An arginine stood out from a helix of the target, offering a positive charge and a long side chain beside a lysine and two short stretches of loop. The target was the C-terminal part of a transcriptional regulatory protein from Actinomycetota, and the binder was an antibody Fv. Every structure and outcome here was a computed prediction, not a laboratory measurement.

Target sequence: MQHVGPLAIDRRTRQVHLAGDAVALTPKEFDLLAYLPTDAGAVYSRQQILDEVWDPHFFGPTKTLDAHIAALRRKLGDTAWIATVRGVGFRLVDPTAETPTSPAADRPGAVPR

Starting design: VH: QVQLQESGPGLVKPSETLSLTCTVSGFSIKNKSVHWVRQAPGKGLEWLGVIEGEGWTHYNTPFTSRLTISVDTSKNQFSLKLSSVTAADTAVYYCARVDKTALAHWGQGTLVTVSS VL: EIVLTQSPDFQSVTPKEKVTITCRASQSVGKYLHWYQQKPDQSPKLLIKHASTLESGIPSRFSGSGSGTDFTLTINSLEAEDAATYYCQQGYTDPFTFGQGTKLEIK

Here is the predicted structure of the unmutated complex.
């Protein structure tokens, strides 16, 4: 079982959980989600994803990939999980990862909202 | 509070292009999605397609050659164009936003009638 | 595409009775099944999301159950204002699809 923060991917059972809640995926959505964290934090090109997740056939267009990315983003409940790196490809990102400590309320001269 | 409002001509001639806008208030539509759904008079609901926040579109199979969904972030508007319309395209057209995969926020709808 | 078949197509009901509407999917949709109410000349209104989660502002007499292929919308103690058409919708995969609708009328 692989973890990306609160996201758990079990390749043996083909089950996905997010913070303990089951995420029901189509077979292809699972294959896509399970491929992206092959090397943690890596960016995968559209062609790499198509070759590894889809059969590299003539009729497998990039619009099919975009539809599956969109479905994953919806089902994960936060579009930040799958980042587009413009002109390069996609990366699985834990959006719940530690952010800088926030002393921003004490910024000199700032009017806090 | 999110509000969506569809607008466009009520009457379109056969073979012409139906053109609608969905104006959003209450938040910026930058990097946001919208879904389009229609309902012929007295009939059920039919999903037309979606534009995702990065501009990617997916259209329901019967509409892939005729449908264009687009966004103008400067006007906070989504748009729909359906070409080569016939009487079968007469419907109330809705824009809607999802909560995950549920269509949680709907516009009021706008009736488009295709008639000579 | 996933076909959703609702039952019944039409039901005439007495106030205070329990009403059950079913939705059957042609393949599993997990819990990505949602229920809407539509009154004449109005937009659809989300009632139940993800099979069983009541949308904010919806009366507790509405409930949903099921997963996979078989889903149920229940109205416990029907009220006159519940006369409407009800639709199920799956969001498991594109294209999103709807059931054909169930019209409820008051006797």
């Amino acid at each position: 079982m692989q973890h990306v923060g609160p996201l758990a991917i079990d390749r043996r059972t083909r089950q996905v959980h997010l913070a303990g809640d089951a995420v029901a995926l189509t077979p292809k959505e699972f294959d896509l989600l399970a491929y992206l964290p092959t090397d943690a934090g890596a960016v995968y090109s559209r062609q790499q994803i198509l070759d590894e997740v889809w059969d590299p056939h003539f009729f497998g267009p990039t619009k099919t990939l975009d539809a599956h990315i969109a479905a994953l983003r919806r089902k994960l409940g936060d579009t930040a999980w799958i980042a587009t790196v413009r002109g390069v490809g996609f990366r699985l990102v834990d959006p719940t990862a530690e952010t800088p400590t926030s002393p921003a309320a004490d910024r000199p001269g700032a009017v806090p909202r | 509070q999110v509000q969506l409002q569809e607008s466009g001509p009520g009457l379109v001639k056969p073979s012409e292009t139906l053109s609608l806008t969905c104006t959003v208030s209450g938040f910026s539509i930058k990097n946001k999605s919208v879904h389009w759904v229609r309902q012929a008079p007295g009939k059920g609901l039919e999903w037309l397609g979606v534009i995702e926040g990065e501009g990617w579109t997916h259209y329901n199979t019967p509409f892939t050659s005729r449908l264009t969904i687009s966004v103008d972030t400067s006007k906070n508007q989504f748009s729909l164009k359906l070409s080569s319309v016939t009487a079968a395209d007469t419907a109330v057209y809705y824009c809607a936003r999802v909560d995950k995969t549920a269509l949680a926020h709907w516009g009021q709808g706008t009736l488009v009638t295709v008639s000579s | 595409e996933i076909v959703l078949t609702q039952s019944p197509d039409f039901q005439s009901v007495t106030p205070k009775e329990k009403v059950t509407i079913t939705c059957r999917a042609s393949q599993s949709v997990g819990k990505y099944l949602h229920w809407y109410q539509q009154k004449p000349d109005q937009s659809p209104k989300l009632l139940i999301k993800h099979a069983s989660t009541l949308e904010s502002g919806i009366p507790s007499r509405f409930s949903g159950s099921g997963s996979g292929t078989d889903f149920t919308l229940t109205i416990n103690s029907l009220e006159a204002e519940d006369a409407a058409t009800y639709y199920c919708q799956q969001g498991y995969t594109d294209p999103f699809t709807f059931g054909q609708g169930t019209k409820l009328e008051i006797k």

Binder residues carry H: or L: for the heavy or light chain, target residues have no prefix, and numbering is sequential along each chain.

At the start, that arginine, Arg74, formed salt bridges with H:Glu52 and L:Asp94. Nearby, H:Glu54 paired with Arg73, while L:Tyr32 and L:Tyr92 met Lys75 and the loop around Ala24.

## Trial 1: H:Glu52

Isoleucine in place of H:Glu52 was predicted to bind worse than the starting design, which remained the current lead. This CDR-H2 glutamate had rested against Ala70 and paired with Arg74. The variant could not be placed reliably, but losing a polar partner for a charged helix was a plausible cause.

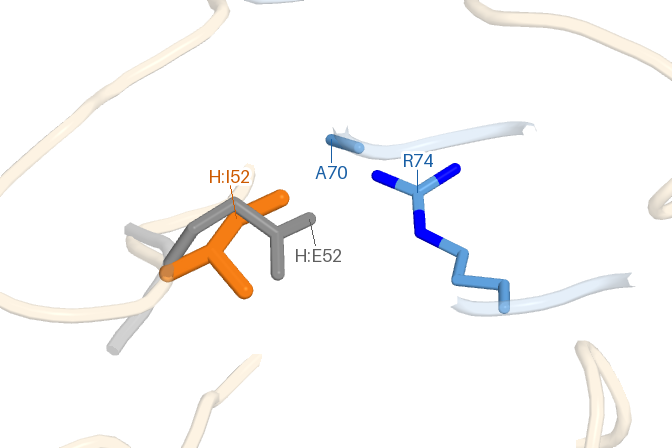
Isoleucine (orange) in place of H:Glu52 (gray), overlaid on the earlier pose, with target residues Ala70 and Arg74 in blue. Here and below, any dashes link polar atoms that lie close in one sampled model; some don't hold up in repeat predictions, and the text doesn't count them.

## Trial 2: L:Tyr32

With methionine in place of L:Tyr32, the design was expected to be a far stronger binder, and it became the current lead. Both side chains lay against Ala24 and Lys75 from CDR-L1, and L:Tyr92 lost its hydrogen bond to the Thr26 backbone, so the contacts did not explain the gain. Perhaps a slender, flexible chain fitted here more easily than a rigid ring.

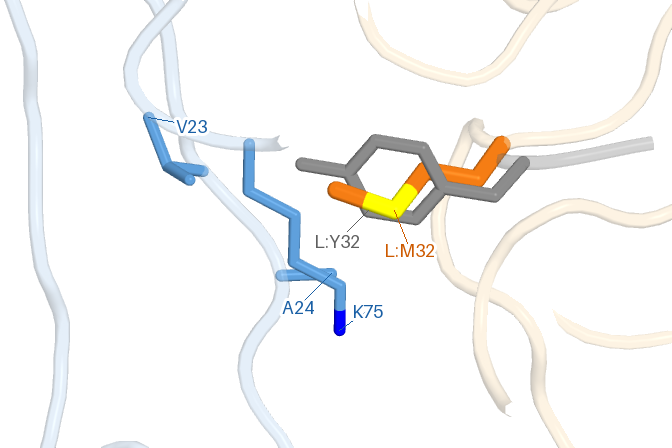
Methionine in place of L:Tyr32, beside Val23, Ala24 and Lys75.

## Trial 3: H:Glu54 and L:Met32

Leucine in place of H:Glu54, together with tyrosine in place of L:Met32, was predicted to be highly damaging. In CDR-H2, a salt bridge to Arg73 and a hydrogen bond to Thr84 gave way to a glancing touch on Arg73. The tyrosine kept contact with Ala24 and Lys75 and bonded to the Ala24 backbone, yet it undid the previous swap. That reversal might have been enough, leaving the leucine's share unknown.

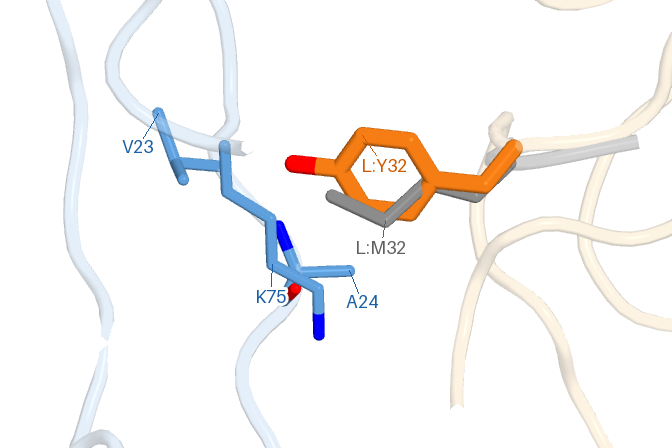
Tyrosine in place of L:Met32, with Val23, Ala24 and Lys75.

## Trial 4: L:Asp94

Leucine in place of L:Asp94 was predicted to bind far worse. The salt bridge from this CDR-L3 position to Arg74 vanished, and the antibody took a different pose in which the leucine only grazed Gly20. In this design, the charge pair probably helped hold the binder's orientation.

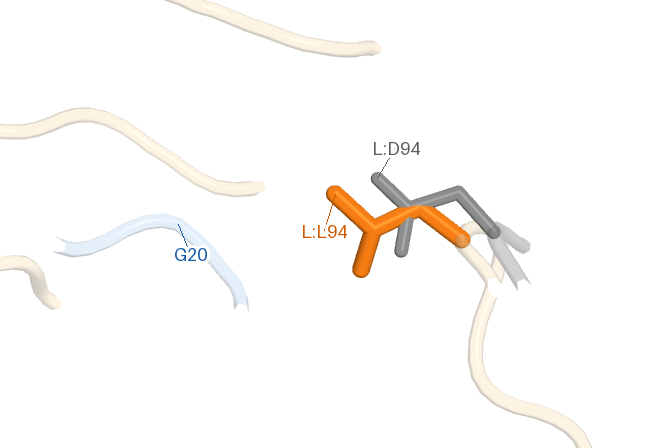
Leucine in place of L:Asp94 near Gly20, with the old binder overlaid on the new pose.

## Trial 5: H:Asn31 and H:Val98

This trial combined glutamine in place of H:Asn31 with glutamate in place of H:Val98, and the pair was predicted to be strongly deleterious. Neither original residue, in CDR-H1 and CDR-H3 respectively, had touched the target consistently. With the variant's placement also uncertain, the contacts offered no explanation, and neither swap could be singled out.

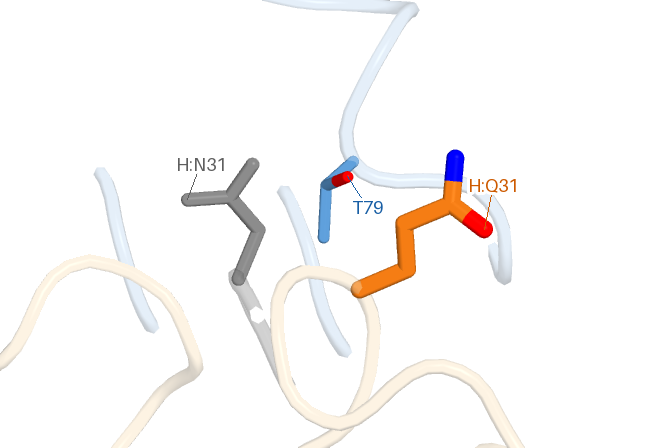
Glutamine in place of H:Asn31, overlaid on the earlier pose near Thr79.

## Trial 6: H:Glu52 and H:Val98

Glutamine in place of H:Glu52 and glutamate in place of H:Val98 were together predicted to be advantageous, and both entered the current lead. H:Glu98 now lay along Arg74 and formed a salt bridge with it. Position 52 gave up its own bridge to that arginine, with the glutamine hydrogen-bonding to the Ala70 backbone and nestling among Ala70, Arg73 and Thr79.

The effects spread. H:Glu54 lost its bonds to Arg73 and Thr84, while H:Asn31 gained a hydrogen bond to Asp78 and the backbones of H:Lys30 and H:Asn31 bonded to Thr79. Moving the acid may have let the heavy chain settle onto this loop, though the trial could not divide the credit.

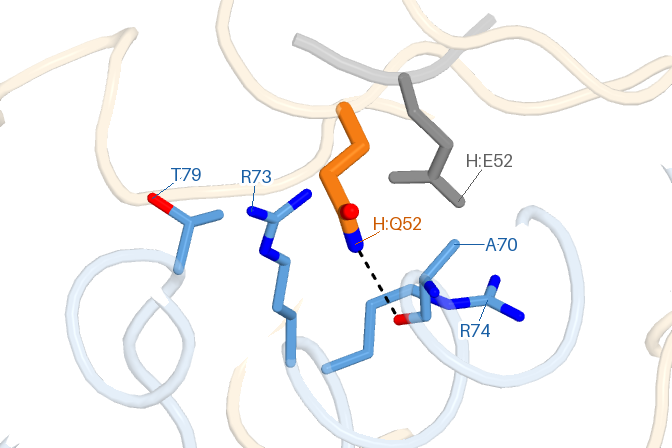
Glutamine in place of H:Glu52, among Ala70, Arg73, Arg74 and Thr79.

## Trial 7: L:Asp94

Leucine in place of L:Asp94, tried on the new background, was predicted to bind better and joined the current lead. It traded the salt bridge with Arg74 for nonpolar contact with the same residue. The likely difference from trial 4 was that H:Glu98 now balanced the arginine's charge, making the aspartate dispensable. A rejected swap could thus deserve another test once its surroundings had changed.

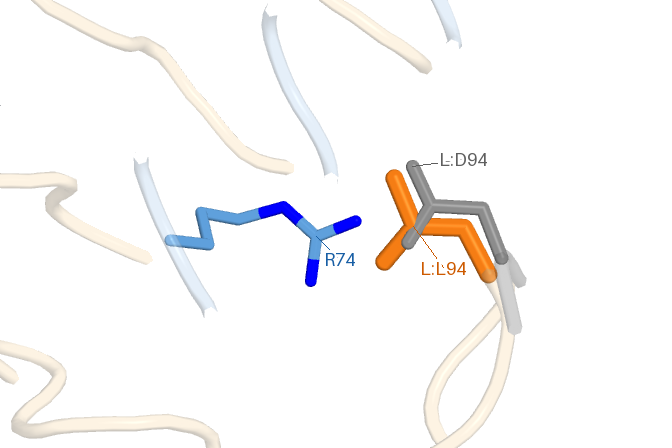
Leucine in place of L:Asp94, next to Arg74.

## Trial 8: L:Met32

A far weaker binder was expected with tryptophan in place of L:Met32. Methionine had fitted against Ala24 and Lys75, whereas the variant found no dependable pose. Taken with the tyrosine result, this suggested that the spot suited large aromatic rings poorly.

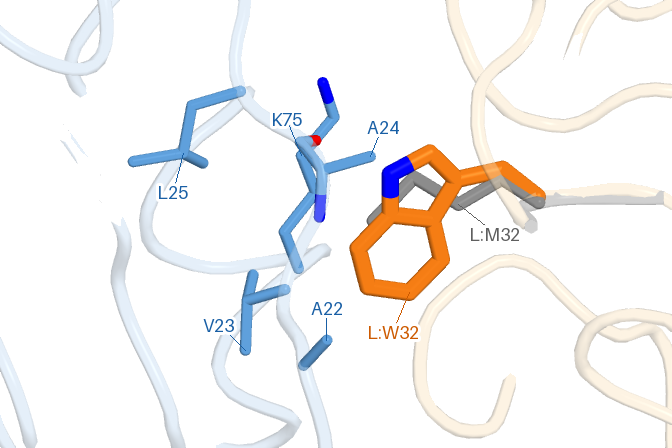
Tryptophan in place of L:Met32, overlaid on the earlier pose beside Ala22 through Leu25 and Lys75.

## Trial 9: H:Glu54 and L:Met32

Aspartate in place of H:Glu54, paired with tyrosine in place of L:Met32, was predicted to bind far worse. H:Glu54 no longer had a steady partner, while the methionine still met Ala24 and Lys75. The new contacts were too uncertain to read. Earlier results cast suspicion on the tyrosine, without clearing the shorter acid.

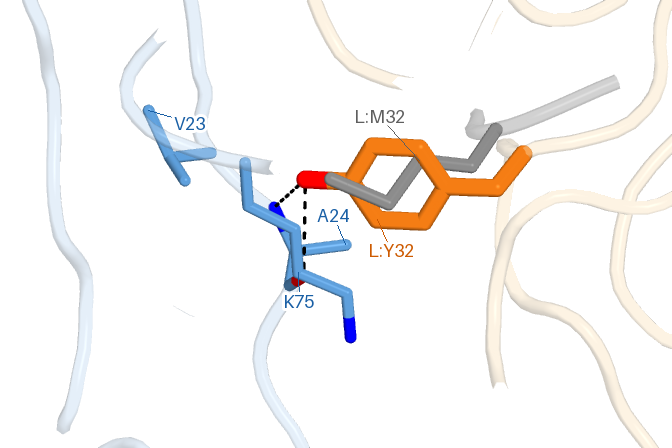
Tyrosine in place of L:Met32, near Val23, Ala24 and Lys75.

## Trial 10: L:Gly30

Methionine in place of L:Gly30 was predicted to be roughly neutral, so the current lead kept glycine. The added CDR-L1 side chain turned a faint touch on Ala24 into fuller contact, but L:Tyr92 lost its hydrogen bond to the Leu25 backbone. The gain and the loss may have cancelled.

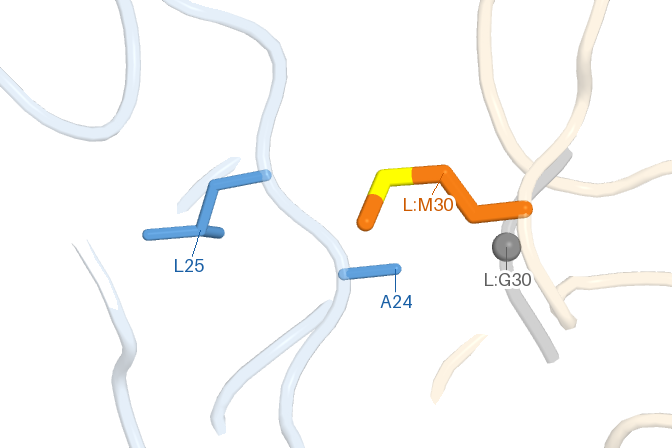
Methionine in place of L:Gly30, with Ala24 and Leu25.

## Trial 11: L:Tyr92

Aspartate in place of L:Tyr92 was predicted to be severely damaging. This CDR-L3 tyrosine had covered Ala24, Leu25 and Thr26, hydrogen-bonded to the Leu25 backbone, and used its own backbone to bond with Lys75. Aspartate offered only a salt bridge to Lys75, and H:Trp56 also came away from Ala67. A new charge pair apparently could not repay the loss of the ring.

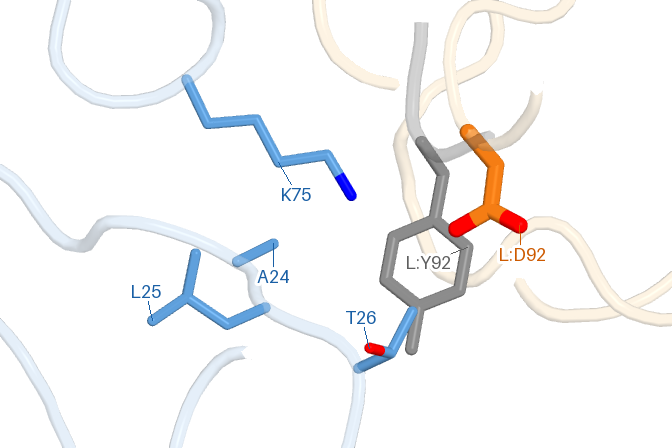
Aspartate in place of L:Tyr92, beside Ala24, Leu25, Thr26 and Lys75.

## Trial 12: H:Lys32

Arginine in place of H:Lys32 was predicted to be tolerated, with no clear gain, and was not carried forward. Either residue hydrogen-bonded from CDR-H1 to the Gly77 backbone. Both are long, positively charged donors, which probably made them interchangeable here.

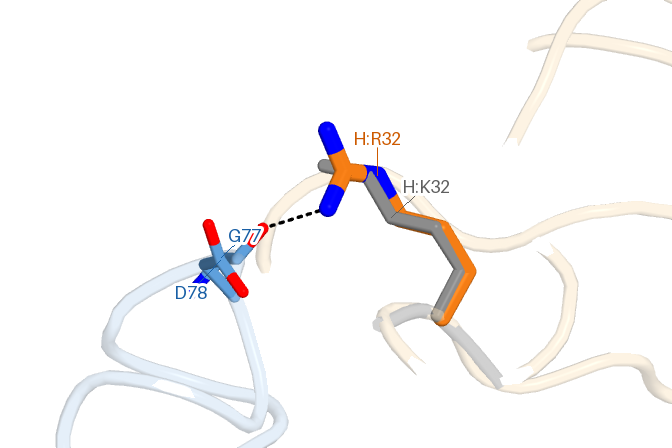
Arginine in place of H:Lys32, near Gly77 and Asp78.

## Trial 13: H:Thr101 and L:Tyr92

With isoleucine in place of H:Thr101 and arginine in place of L:Tyr92, the design was expected to be a much weaker binder. The CDR-H3 threonine had leaned on Lys75, and the tyrosine had linked that lysine to the Ala24 loop. No trustworthy pose emerged. Losing the ring and putting a positive charge near Lys75 were plausible costs, but the isoleucine could also have contributed.

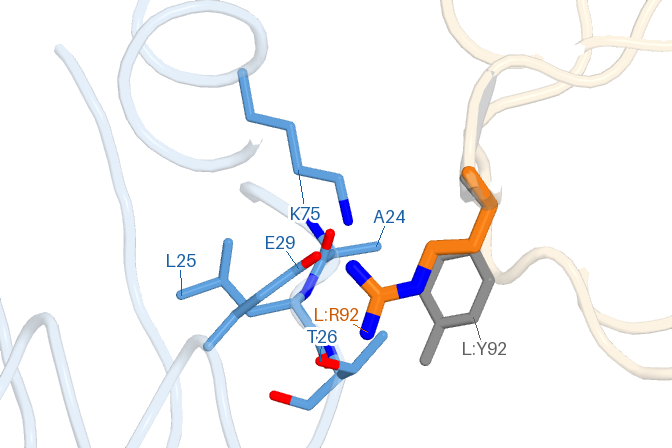
Arginine in place of L:Tyr92, overlaid on the earlier pose with Ala24, Leu25, Thr26, Glu29 and Lys75.

## Trial 14: L:Tyr92

Threonine in place of L:Tyr92 was predicted to bind far worse. The bond from the binder's backbone to Lys75 survived, but this position's contacts with Ala24, Leu25 and Thr26 disappeared. Although threonine also has a hydroxyl, it seemed too short to reach the loop.

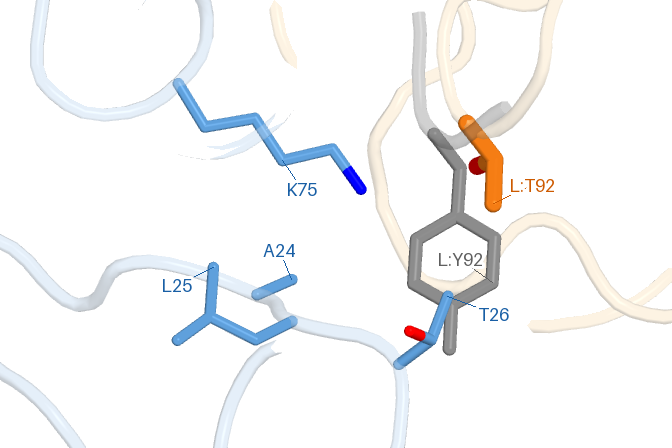
Threonine in place of L:Tyr92, with Ala24, Leu25, Thr26 and Lys75.

## Trial 15: L:Tyr92

Asparagine in place of L:Tyr92 was predicted to be deleterious, though less so than aspartate or threonine. It too lost the loop contacts, but it kept the backbone bond to Lys75 and added a further hydrogen bond to that lysine. This may have softened the loss.

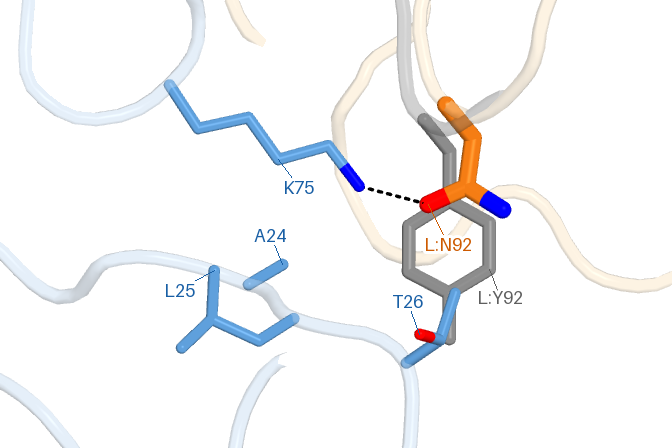
Asparagine in place of L:Tyr92, near Ala24, Leu25, Thr26 and Lys75.

## Trial 16: H:Gln52

Restoring glutamate in place of H:Gln52 was predicted to be highly damaging. The acid formed a salt bridge with Arg73 but gave up the glutamine's hold on Ala70 and Thr79, and H:Asn31 lost its bonds to Asp78 and Thr79. This lone swap showed that glutamine mattered in the current lead, probably because its amide can donate a hydrogen bond to a backbone carbonyl and a carboxylate cannot.

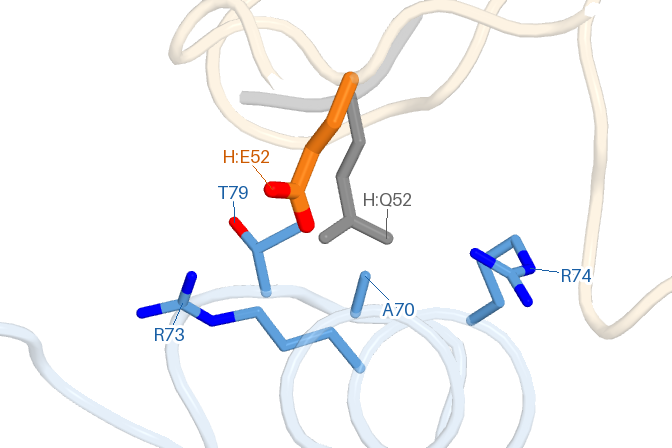
Glutamate in place of H:Gln52, among Ala70, Arg73, Arg74 and Thr79.

## Trial 17: H:Glu98 and L:Gly30

Arginine in place of H:Glu98, along with aspartate in place of L:Gly30, was expected to give a far weaker binder. The glutamate had paired with Arg74, the glycine had merely brushed Ala24, and the variant could not be positioned with confidence. Repulsion between the arginines was a reasonable guess, although the aspartate was never tested alone.

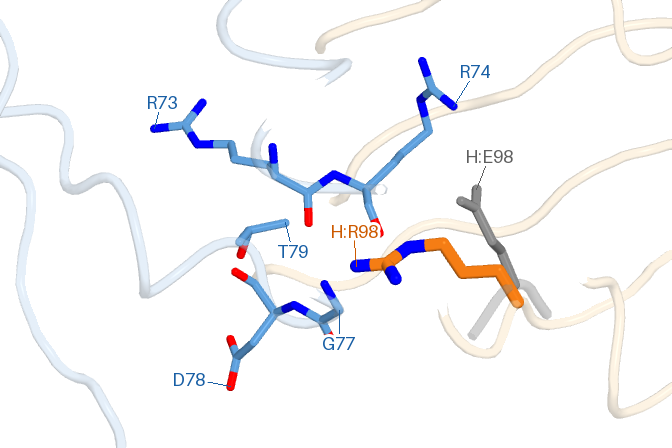
Arginine in place of H:Glu98, overlaid on the earlier pose with Arg73, Arg74, Gly77, Asp78 and Thr79.

## Trial 18: H:Glu98

Glutamine in place of H:Glu98 was predicted to bind far worse. Where glutamate had lain against Arg74 in a salt bridge, its neutral counterpart left the pose unresolved. Because the swap preserved size and shape so closely, it pointed to the negative charge as the important feature.

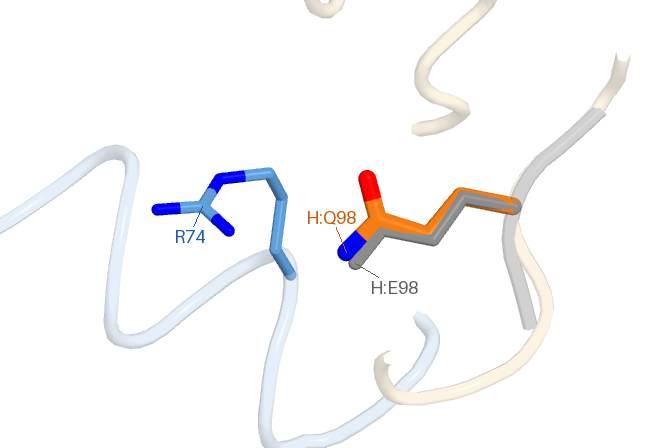
Glutamine in place of H:Glu98, overlaid on the earlier pose beside Arg74.

## The design and its lessons

The best design overall came from trial 7 and carried H:Gln52, H:Glu98, L:Met32 and L:Leu94. It was predicted to bind far better than the start, with a confidently modelled interface.

Final design: VH: QVQLQESGPGLVKPSETLSLTCTVSGFSIKNKSVHWVRQAPGKGLEWLGVIQGEGWTHYNTPFTSRLTISVDTSKNQFSLKLSSVTAADTAVYYCAREDKTALAHWGQGTLVTVSS VL: EIVLTQSPDFQSVTPKEKVTITCRASQSVGKMLHWYQQKPDQSPKLLIKHASTLESGIPSRFSGSGSGTDFTLTINSLEAEDAATYYCQQGYTLPFTFGQGTKLEIK

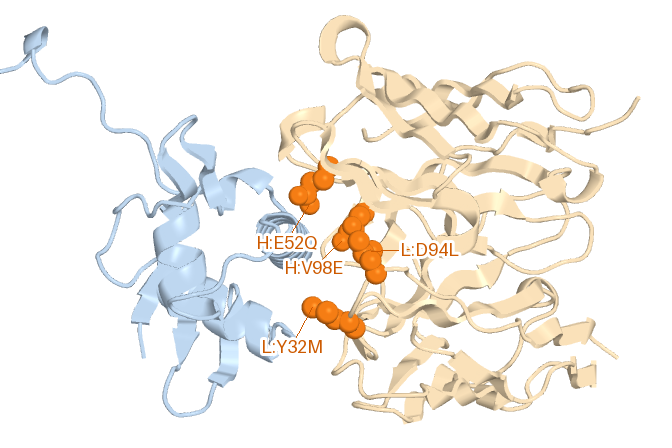
The final complex, with the target in pale blue, the binder in pale orange and the side chains changed from the start as orange spheres.

The predictions favored a binder that met Arg74 with both a negative charge, from H:Glu98, and a nonpolar surface, from L:Leu94. They preferred a neutral amide at H:Gln52, bonded to the Ala70 backbone, while H:Lys30, H:Asn31 and H:Lys32 hydrogen-bonded along the loop from Gly77 to Thr79. Arginine served about as well as H:Lys32. On the light chain, they favored the aromatic L:Tyr92 across Ala24 to Thr26 and the flexible L:Met32 against Ala24 and Lys75.

The swaps to avoid, by these predictions, were bulky rings in place of L:Met32, small or charged residues in place of L:Tyr92, neutralizing H:Glu98, and removing L:Asp94 before H:Gln52 and H:Glu98 were present. They also disfavored new salt bridges to Arg73 or Lys75 when these came at the cost of close packing and backbone hydrogen bonds.